User: A tryptophan on one of the target's helices lies amid the surface this minibinder covers. The target is a MarR family transcriptional regulator from a Pseudomonadota bacterium.

Target: MKKELIILQIGRIRDKANRFLTGELARHNLKGIAPSHGDILWALFTYGDLPMKKLSEIINRDKSTVTTLVNKLIKSGYAKRRTHDSDNRSSIISLTEKGNALRKNIWEISMALQKKAHQGLTDEEMETLMRLLIKVHDNF

Starting binder: MEKTVEERLQDIQLLPLWAQDKDNPKLRELAKESFQELKEIYEENKDDEDVKKFVREAAELFEGLFRINQGEEYEEAKRLLKEV

Predicted starting complex, target first:
Amino acid sequence: MKKELIILQIGRIRDKANRFLTGELARHNLKGIAPSHGDILWALFTYGDLPMKKLSEIINRDKSTVTTLVNKLIKSGYAKRRTHDSDNRSSIISLTEKGNALRKNIWEISMALQKKAHQGLTDEEMETLMRLLIKVHDNF
Amino acid sequence: MEKTVEERLQDIQLLPLWAQDKDNPKLRELAKESFQELKEIYEENKDDEDVKKFVREAAELFEGLFRINQGEEYEEAKRLLKEV
Repeated sequence: MKKELIILQIGRIRDKANRFLTGELARHNLKGIAPSHGDILWALFTYGDLPMKKLSEIINRDKSTVTTLVNKLIKSGYAKRRTHDSDNRSSIISLTEKGNALRKNIWEISMALQKKAHQGLTDEEMETLMRLLIKVHDNF
Repeated sequence: MEKTVEERLQDIQLLPLWAQDKDNPKLRELAKESFQELKEIYEENKDDEDVKKFVREAAELFEGLFRINQGEEYEEAKRLLKEV
């Protein structure tokens, strides 16, 4: 039986998936969008305008990282920021018309990733793989 | 600005892909709410074959998501798949 380091292989799979997503973004001619924007865009599509703090909580990512990614969306014209009159830490993030138009592209790219990942696996094999990955996940 | 039925369905289908963090109760609650919305869309559009195809695909994703906990929503997702 061949021994492999499963954590190294999981990392390699993630790297390949990110390269696939980068290629799909390029194929859709989407500038200024990275694979790491997926959950941010999904949350804004789903909830509409959100305070930055609420956005970070919904996607469970640290606020400084989310701020950096949101700023990139703003620079590229997909999102905009407004501040409350109270001048607190709460800024509101919203999608522009250009940003809302991304919904179909992001949906298609997400489905293409799912299809690519399932390629060559039966439903039973995918269920087993997921169960085993959850066991590994839970060791940490 | 109000979302179209197509936009609602696309956002609903994306949710199981993003709501798999079992340690985040807000995402779990959102998944339950979005699944209820999926059922409402199905009930409102039983005669639209394009909507039914989308509902089946989304229900498969929700069935998989809820299988992790195998609770009430898991049984509801299985029932929806049989109906559609």

What are the answers based on?

Expert: Both the complexes and the binding outcomes are computed predictions, not measurements. That tryptophan is the target's Trp42. Each candidate is compared with the baseline, the best design so far.

User: Take Q13M/L14F, in the binder's first helix. Gln13 hydrogen-bonds to the target's Trp107, and Leu14 rests against its Trp42.

Expert: The candidate ranks worse, with no reliable binding pose. Methionine gives up the hydrogen bond and phenylalanine may crowd Trp42, but their effects cannot be separated.

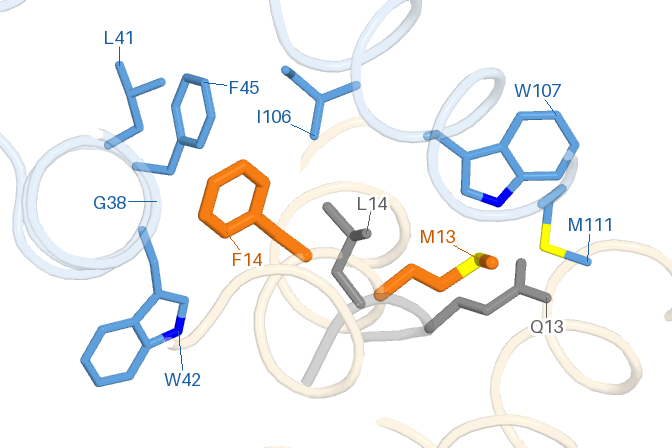
Q13M/L14F near target Trp42 and Trp107, with old side chains gray, new ones orange and target residues blue. The close-ups each come from a single predicted structure, whose polar contacts are dashed; some don't hold up in repeat predictions, and the text doesn't count them.

User: What about L17G? Leu17, on the same helix, lies against the target's Ser110 and Gln114.

Expert: It is a predicted loss, and the binder's placement becomes uncertain. Glycine probably leaves a gap and loosens the helix.

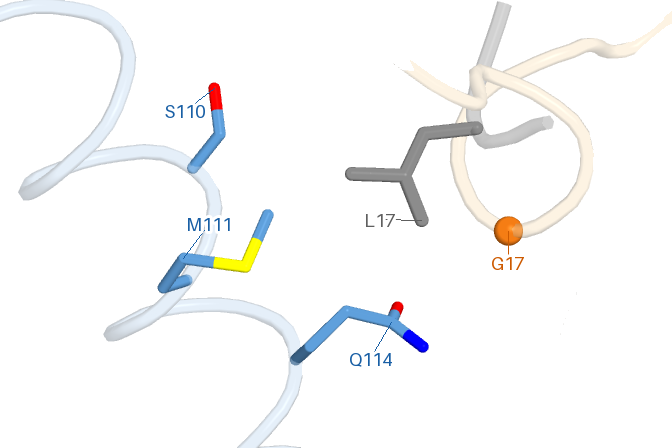
L17G, overlaid on the baseline pose, beside target Ser110 and Gln114.

User: And Q10E, where the first helix's Gln10 touches the target's Trp107?

Expert: That is computed to be unfavorable, with no dependable pose. A charge may be unwelcome against the indole ring, despite the target's basic residues nearby.

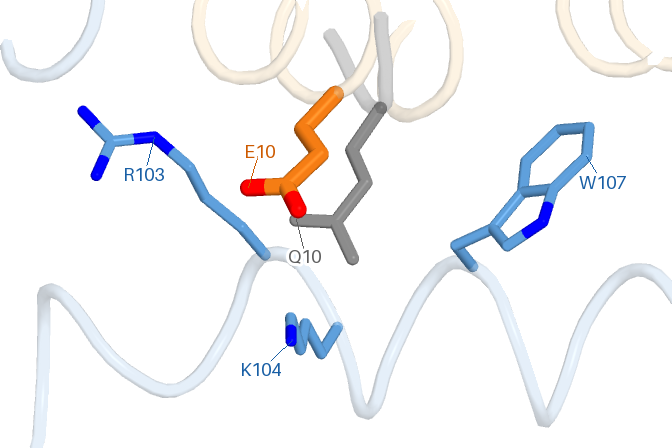
Q10E with target Arg103, Lys104 and Trp107.

User: How does L15E/F54I fare? Leu15 in the first helix meets the target's Trp42, and Phe54 in the third meets its Trp107.

Expert: It ranks worse and has no settled pose. Both tryptophans may lose hydrophobic cover, though neither mutation can be singled out here.

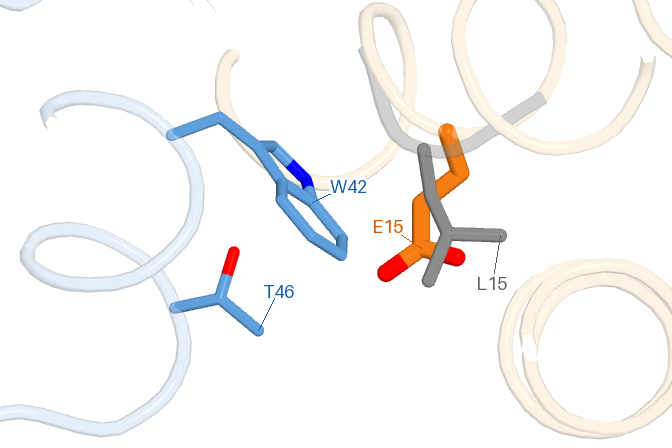
L15E beside target Trp42 and Thr46.

User: L61A shortens a third-helix leucine that only grazes the target's Gln114.

Expert: This is predicted to be damaging, leaving the docking uncertain. So slight a contact explains little; the leucine may also support the binder's fold.

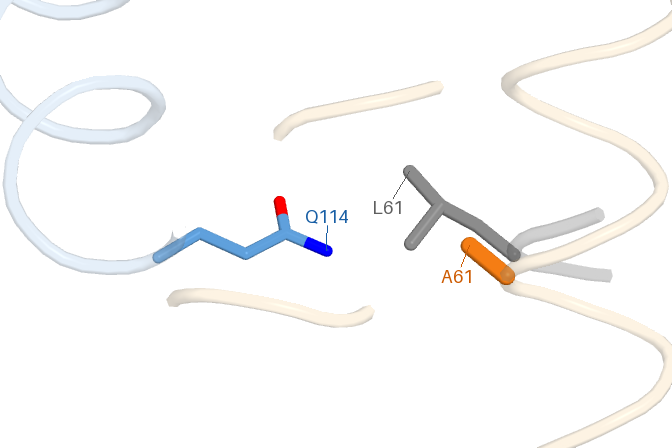
L61A near target Gln114.

User: What of E7A? Glu7, early in the first helix, lies against the target's Arg103 and forms a salt bridge with it.

Expert: The candidate ranks worse, without a trustworthy pose. Alanine offers neither the charge nor the reach, which likely matters beside this arginine.

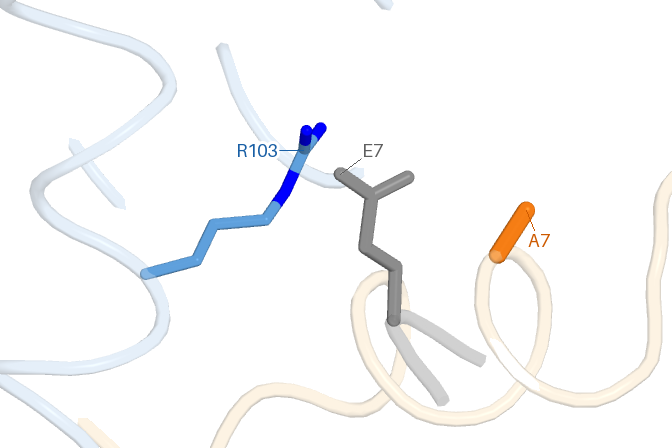
E7A opposite target Arg103.

User: Consider L30Y, in the second helix, where Leu30 touches the target's Trp42 and Tyr47.

Expert: It is a predicted gain and becomes the baseline. Tyr30 keeps the Trp42 contact, reaches the target's Ile58 and hydrogen-bonds to that residue's backbone. The added reach may outweigh the binder's Leu27 slipping off Trp42.

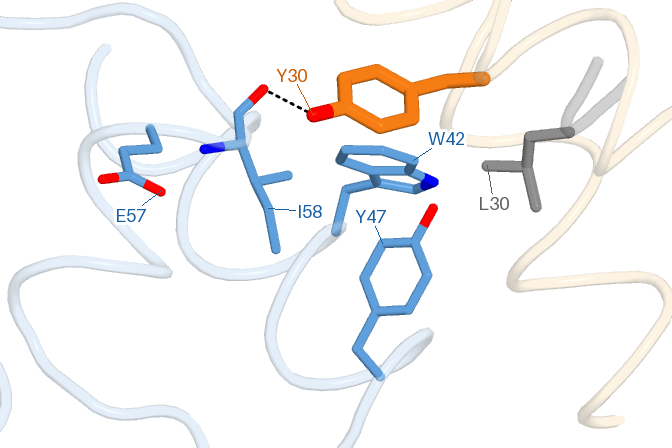
L30Y among target Trp42, Tyr47 and Ile58.

User: With Tyr30 in place, what does D11Y do? Asp11 in the first helix contacts the target's Phe45 and pairs with its Arg103.

Expert: It is computed to be strongly unfavorable, and no clear pose emerges. Tyrosine removes the salt bridge and is probably too bulky.

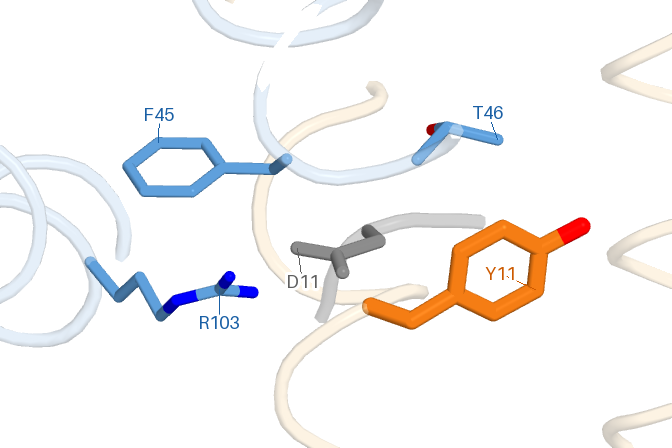
D11Y near target Phe45 and Arg103.

User: And K3V? Lys3, in the N-terminal loop, hydrogen-bonds to the backbone of the target's Phe45 but sits near the like-charged Arg103.

Expert: That ranks far worse, with the binder's position unresolved. Lysine's reach and hydrogen bonding may be worth more than relief from the repulsion.

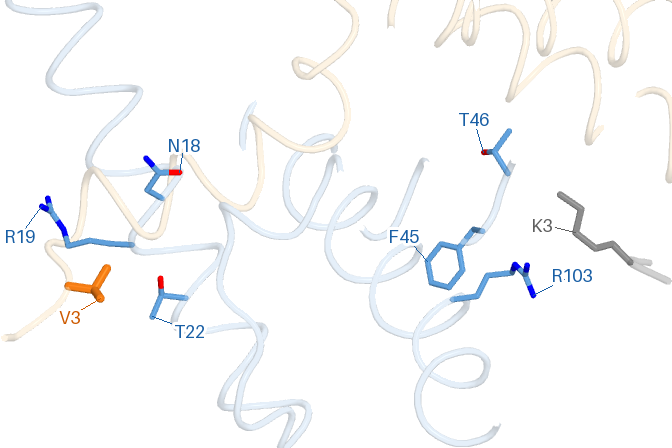
K3V, overlaid on the baseline pose, near target Phe45, Thr46 and Arg103.

User: D11E lengthens the acid that sits against the target's Phe45 and Arg103.

Expert: It is a large predicted loss, lacking a credible pose. Since the charge is preserved, this spot apparently needs aspartate's short length too.

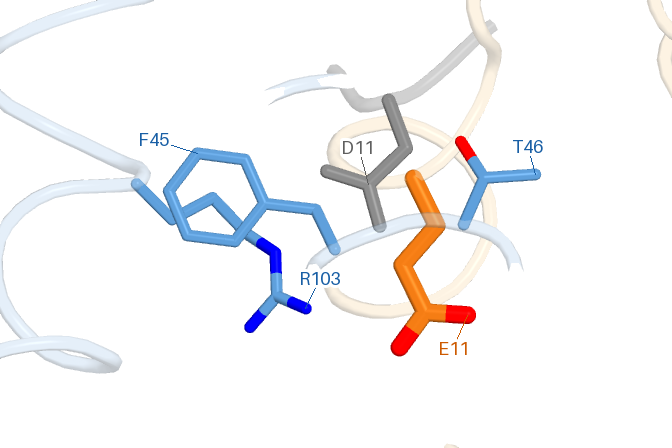
D11E, overlaid on the baseline pose, with target Phe45 and Arg103.

User: What about K3Q/Q10D? Lys3 bonds to the target's Phe45 backbone, and Gln10 leans on its Trp107.

Expert: The pair is predicted to be very damaging, with no reliable pose. Losing the lysine or placing an acid by Trp107 could be responsible; both echo earlier candidates.

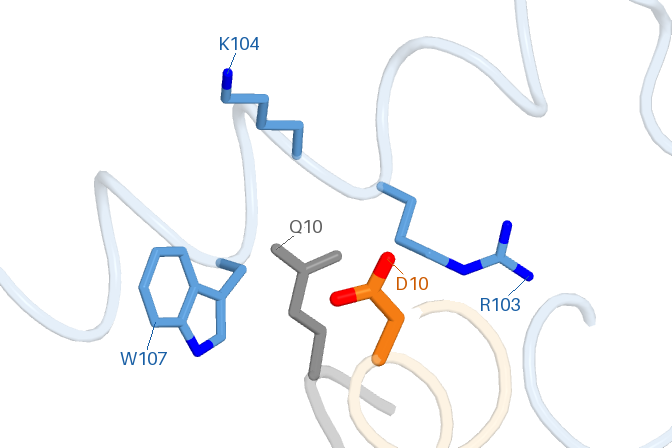
Q10D, overlaid on the baseline pose, by target Arg103, Lys104 and Trp107.

User: Take E7D/L61I. Glu7 pairs with the target's Arg103, and Leu61 now rests on its Gln114.

Expert: This ranks much worse, and the docking is doubtful. Aspartate may fall short of the arginine, or isoleucine may fit the third helix poorly.

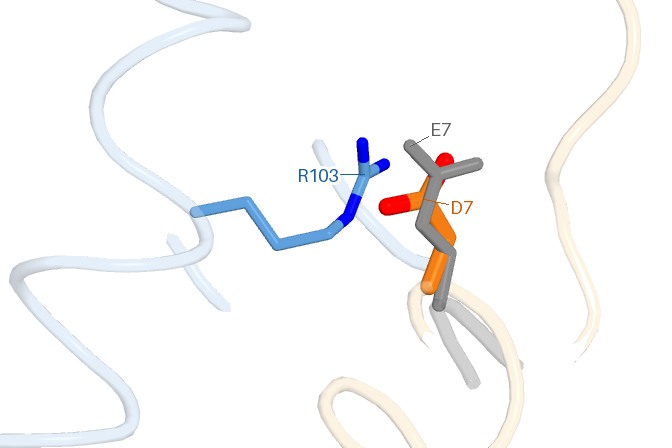
E7D facing target Arg103.

User: E7R/L17K replaces the acid at the target's Arg103 and the leucine at its Ser110 and Gln114.

Expert: It is computed to be highly unfavorable, with no convincing pose. Arg7 would face a like charge and Lys17 would put a charge in a packed spot; either could hurt.

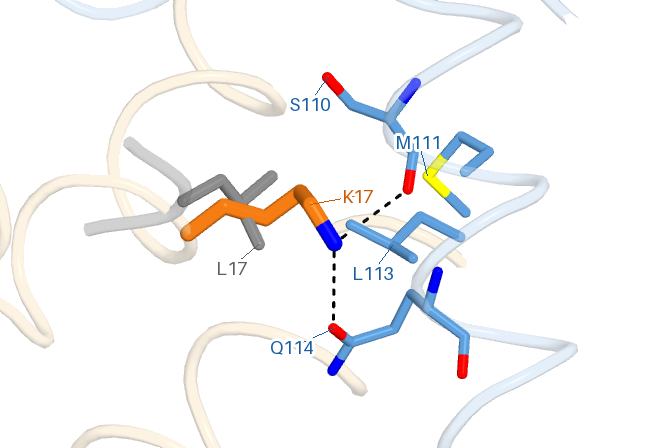
L17K beside target Ser110, Met111 and Gln114.

User: How does L15E do alone, replacing the leucine against the target's Trp42?

Expert: It ranks far worse, and the pose is uncertain. This mutation suffices for a predicted loss, probably because a carboxylate covers the indole poorly and approaches the target's Asp39.

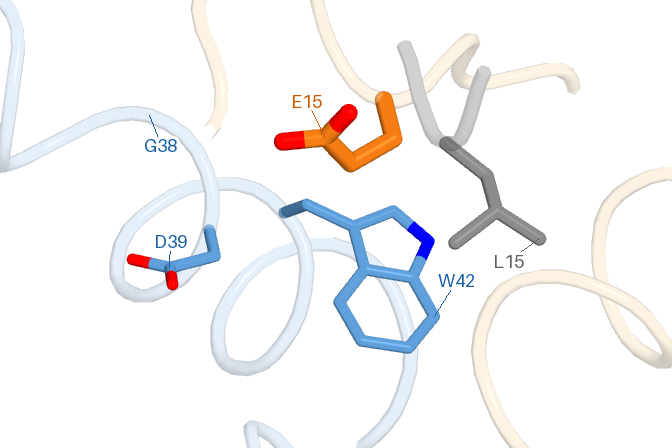
L15E with target Gly38, Asp39 and Trp42.

User: And K3V/L61Q, changing the lysine at the target's Phe45 backbone and the leucine at its Gln114?

Expert: The result is a large predicted loss, without a dependable pose. K3V ranks far worse by itself, so this says little about Gln61.

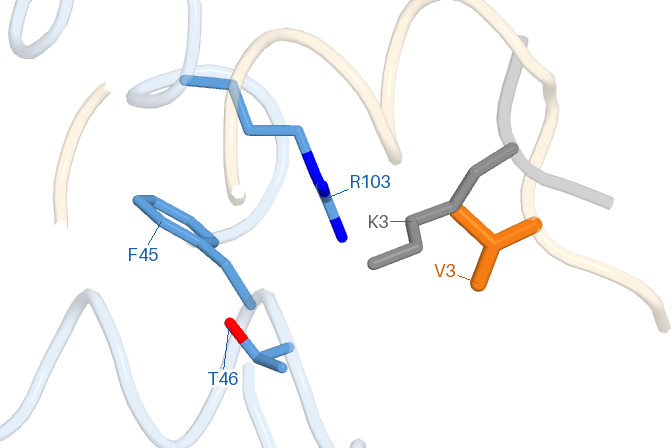
K3V near target Phe45, Thr46 and Arg103.

User: What does L17I do, swapping the leucine against the target's Ser110 and Gln114 for its isomer?

Expert: It is predicted to be advantageous and joins Tyr30 in the baseline. Ile17 keeps both contacts. Elsewhere the binder's Gln13 meets the target's Met111, its Lys22 meets target His137, and its Asp21 hydrogen-bonds to target Asn60. The different branching may seat the helix more snugly.

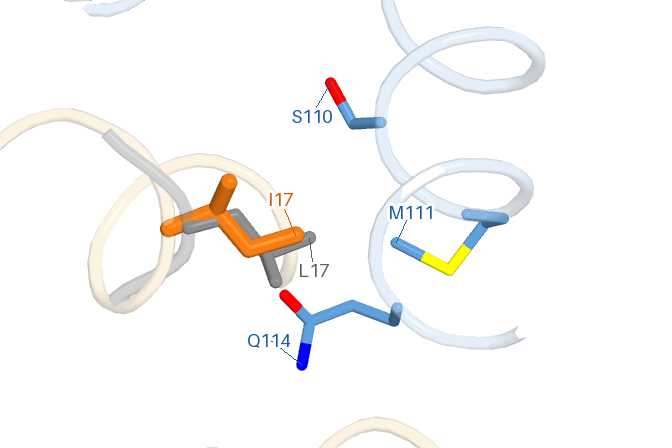
L17I against target Ser110, Met111 and Gln114.

User: Consider Q10M/Y30V. Gln10 touches the target's Trp107, and in this baseline Tyr30 touches its Tyr47 and Ile58.

Expert: The candidate ranks better, so both mutations carry forward. Met10 spans the target's Arg103, Lys104 and Trp107, while Val30 sits on its Trp42. The binder also gains hydrogen bonds from Lys3 to the target's Thr46 backbone and from the Asp11 backbone to Trp42, and its Ile68 reaches target Met130. The recent Met111 and Asn60 interactions go, as does Leu61's contact with Gln114. Methionine plausibly suits the indole and the nonpolar stems of the basic residues, but neither mutation earns the credit alone.

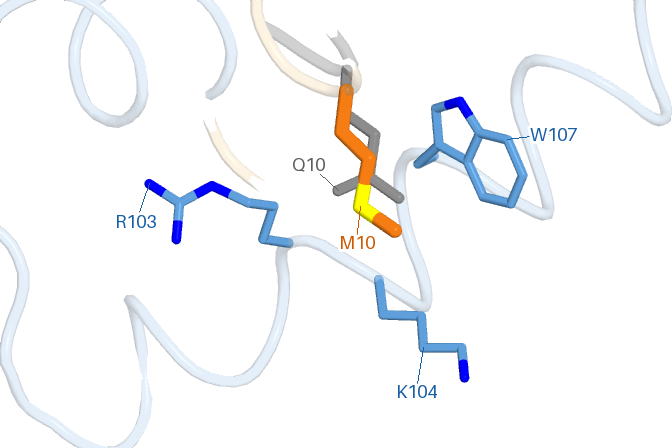
Q10M alongside target Arg103, Lys104 and Trp107.

User: What about I17S/E33D? Ile17 contacts the target's Ser110 and Gln114, and Glu33 in the second helix just brushes its Tyr47.

Expert: It is computed to be strongly unfavorable. Ser17 hardly reaches either partner, and Asp33 makes no lasting contact. The binder's Trp18 picks up the target's Asp39 but loses Leu21 and a hydrogen bond to Ser110, while the binder's Ala19 leaves Trp42. Lost bulk at position 17 is the likelier cause, as with glycine, though it is not isolated.

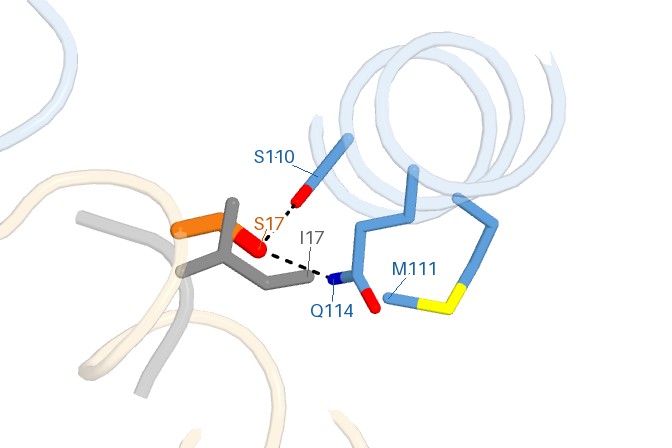
I17S by target Ser110, Met111 and Gln114.

User: Which design is best overall?

Expert: The one carrying Q10M/L17I/L30V, which ranks far better than the start and has a confidently predicted interface.

Final binder: MEKTVEERLMDIQLLPIWAQDKDNPKLREVAKESFQELKEIYEENKDDEDVKKFVREAAELFEGLFRINQGEEYEEAKRLLKEV

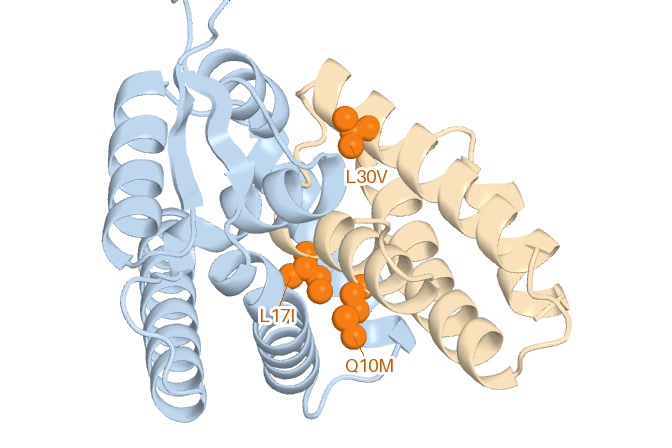
The final complex, with the target pale blue, the binder pale orange and side chains that differ from the start as orange spheres.

User: What does this target want from a binder?

Expert: The predictions favor hydrophobic cover for its two tryptophans. Binder Leu14, Leu15, Ala19, Leu27 and Val30 surround Trp42, and both tyrosine and valine appear in improved designs at position 30. Binder Met10 and Phe54 cover Trp107, with Gln13 supplying a hydrogen bond.

At the target's Arg103, they favor glutamate at binder position 7 and aspartate at 11, with Lys3 bonding to the target backbone nearby. Against the target's Ser110 and Gln114, position 17 does best with a branched hydrophobic side chain, isoleucine ahead of leucine. Binder Trp18 also engages this area, and Leu61 is best retained.

They disfavor acids at binder positions 10 and 15, tiny or charged residues at 17, larger ones at 11, and removal of Lys3 or Glu7, although some of that evidence comes from paired mutations.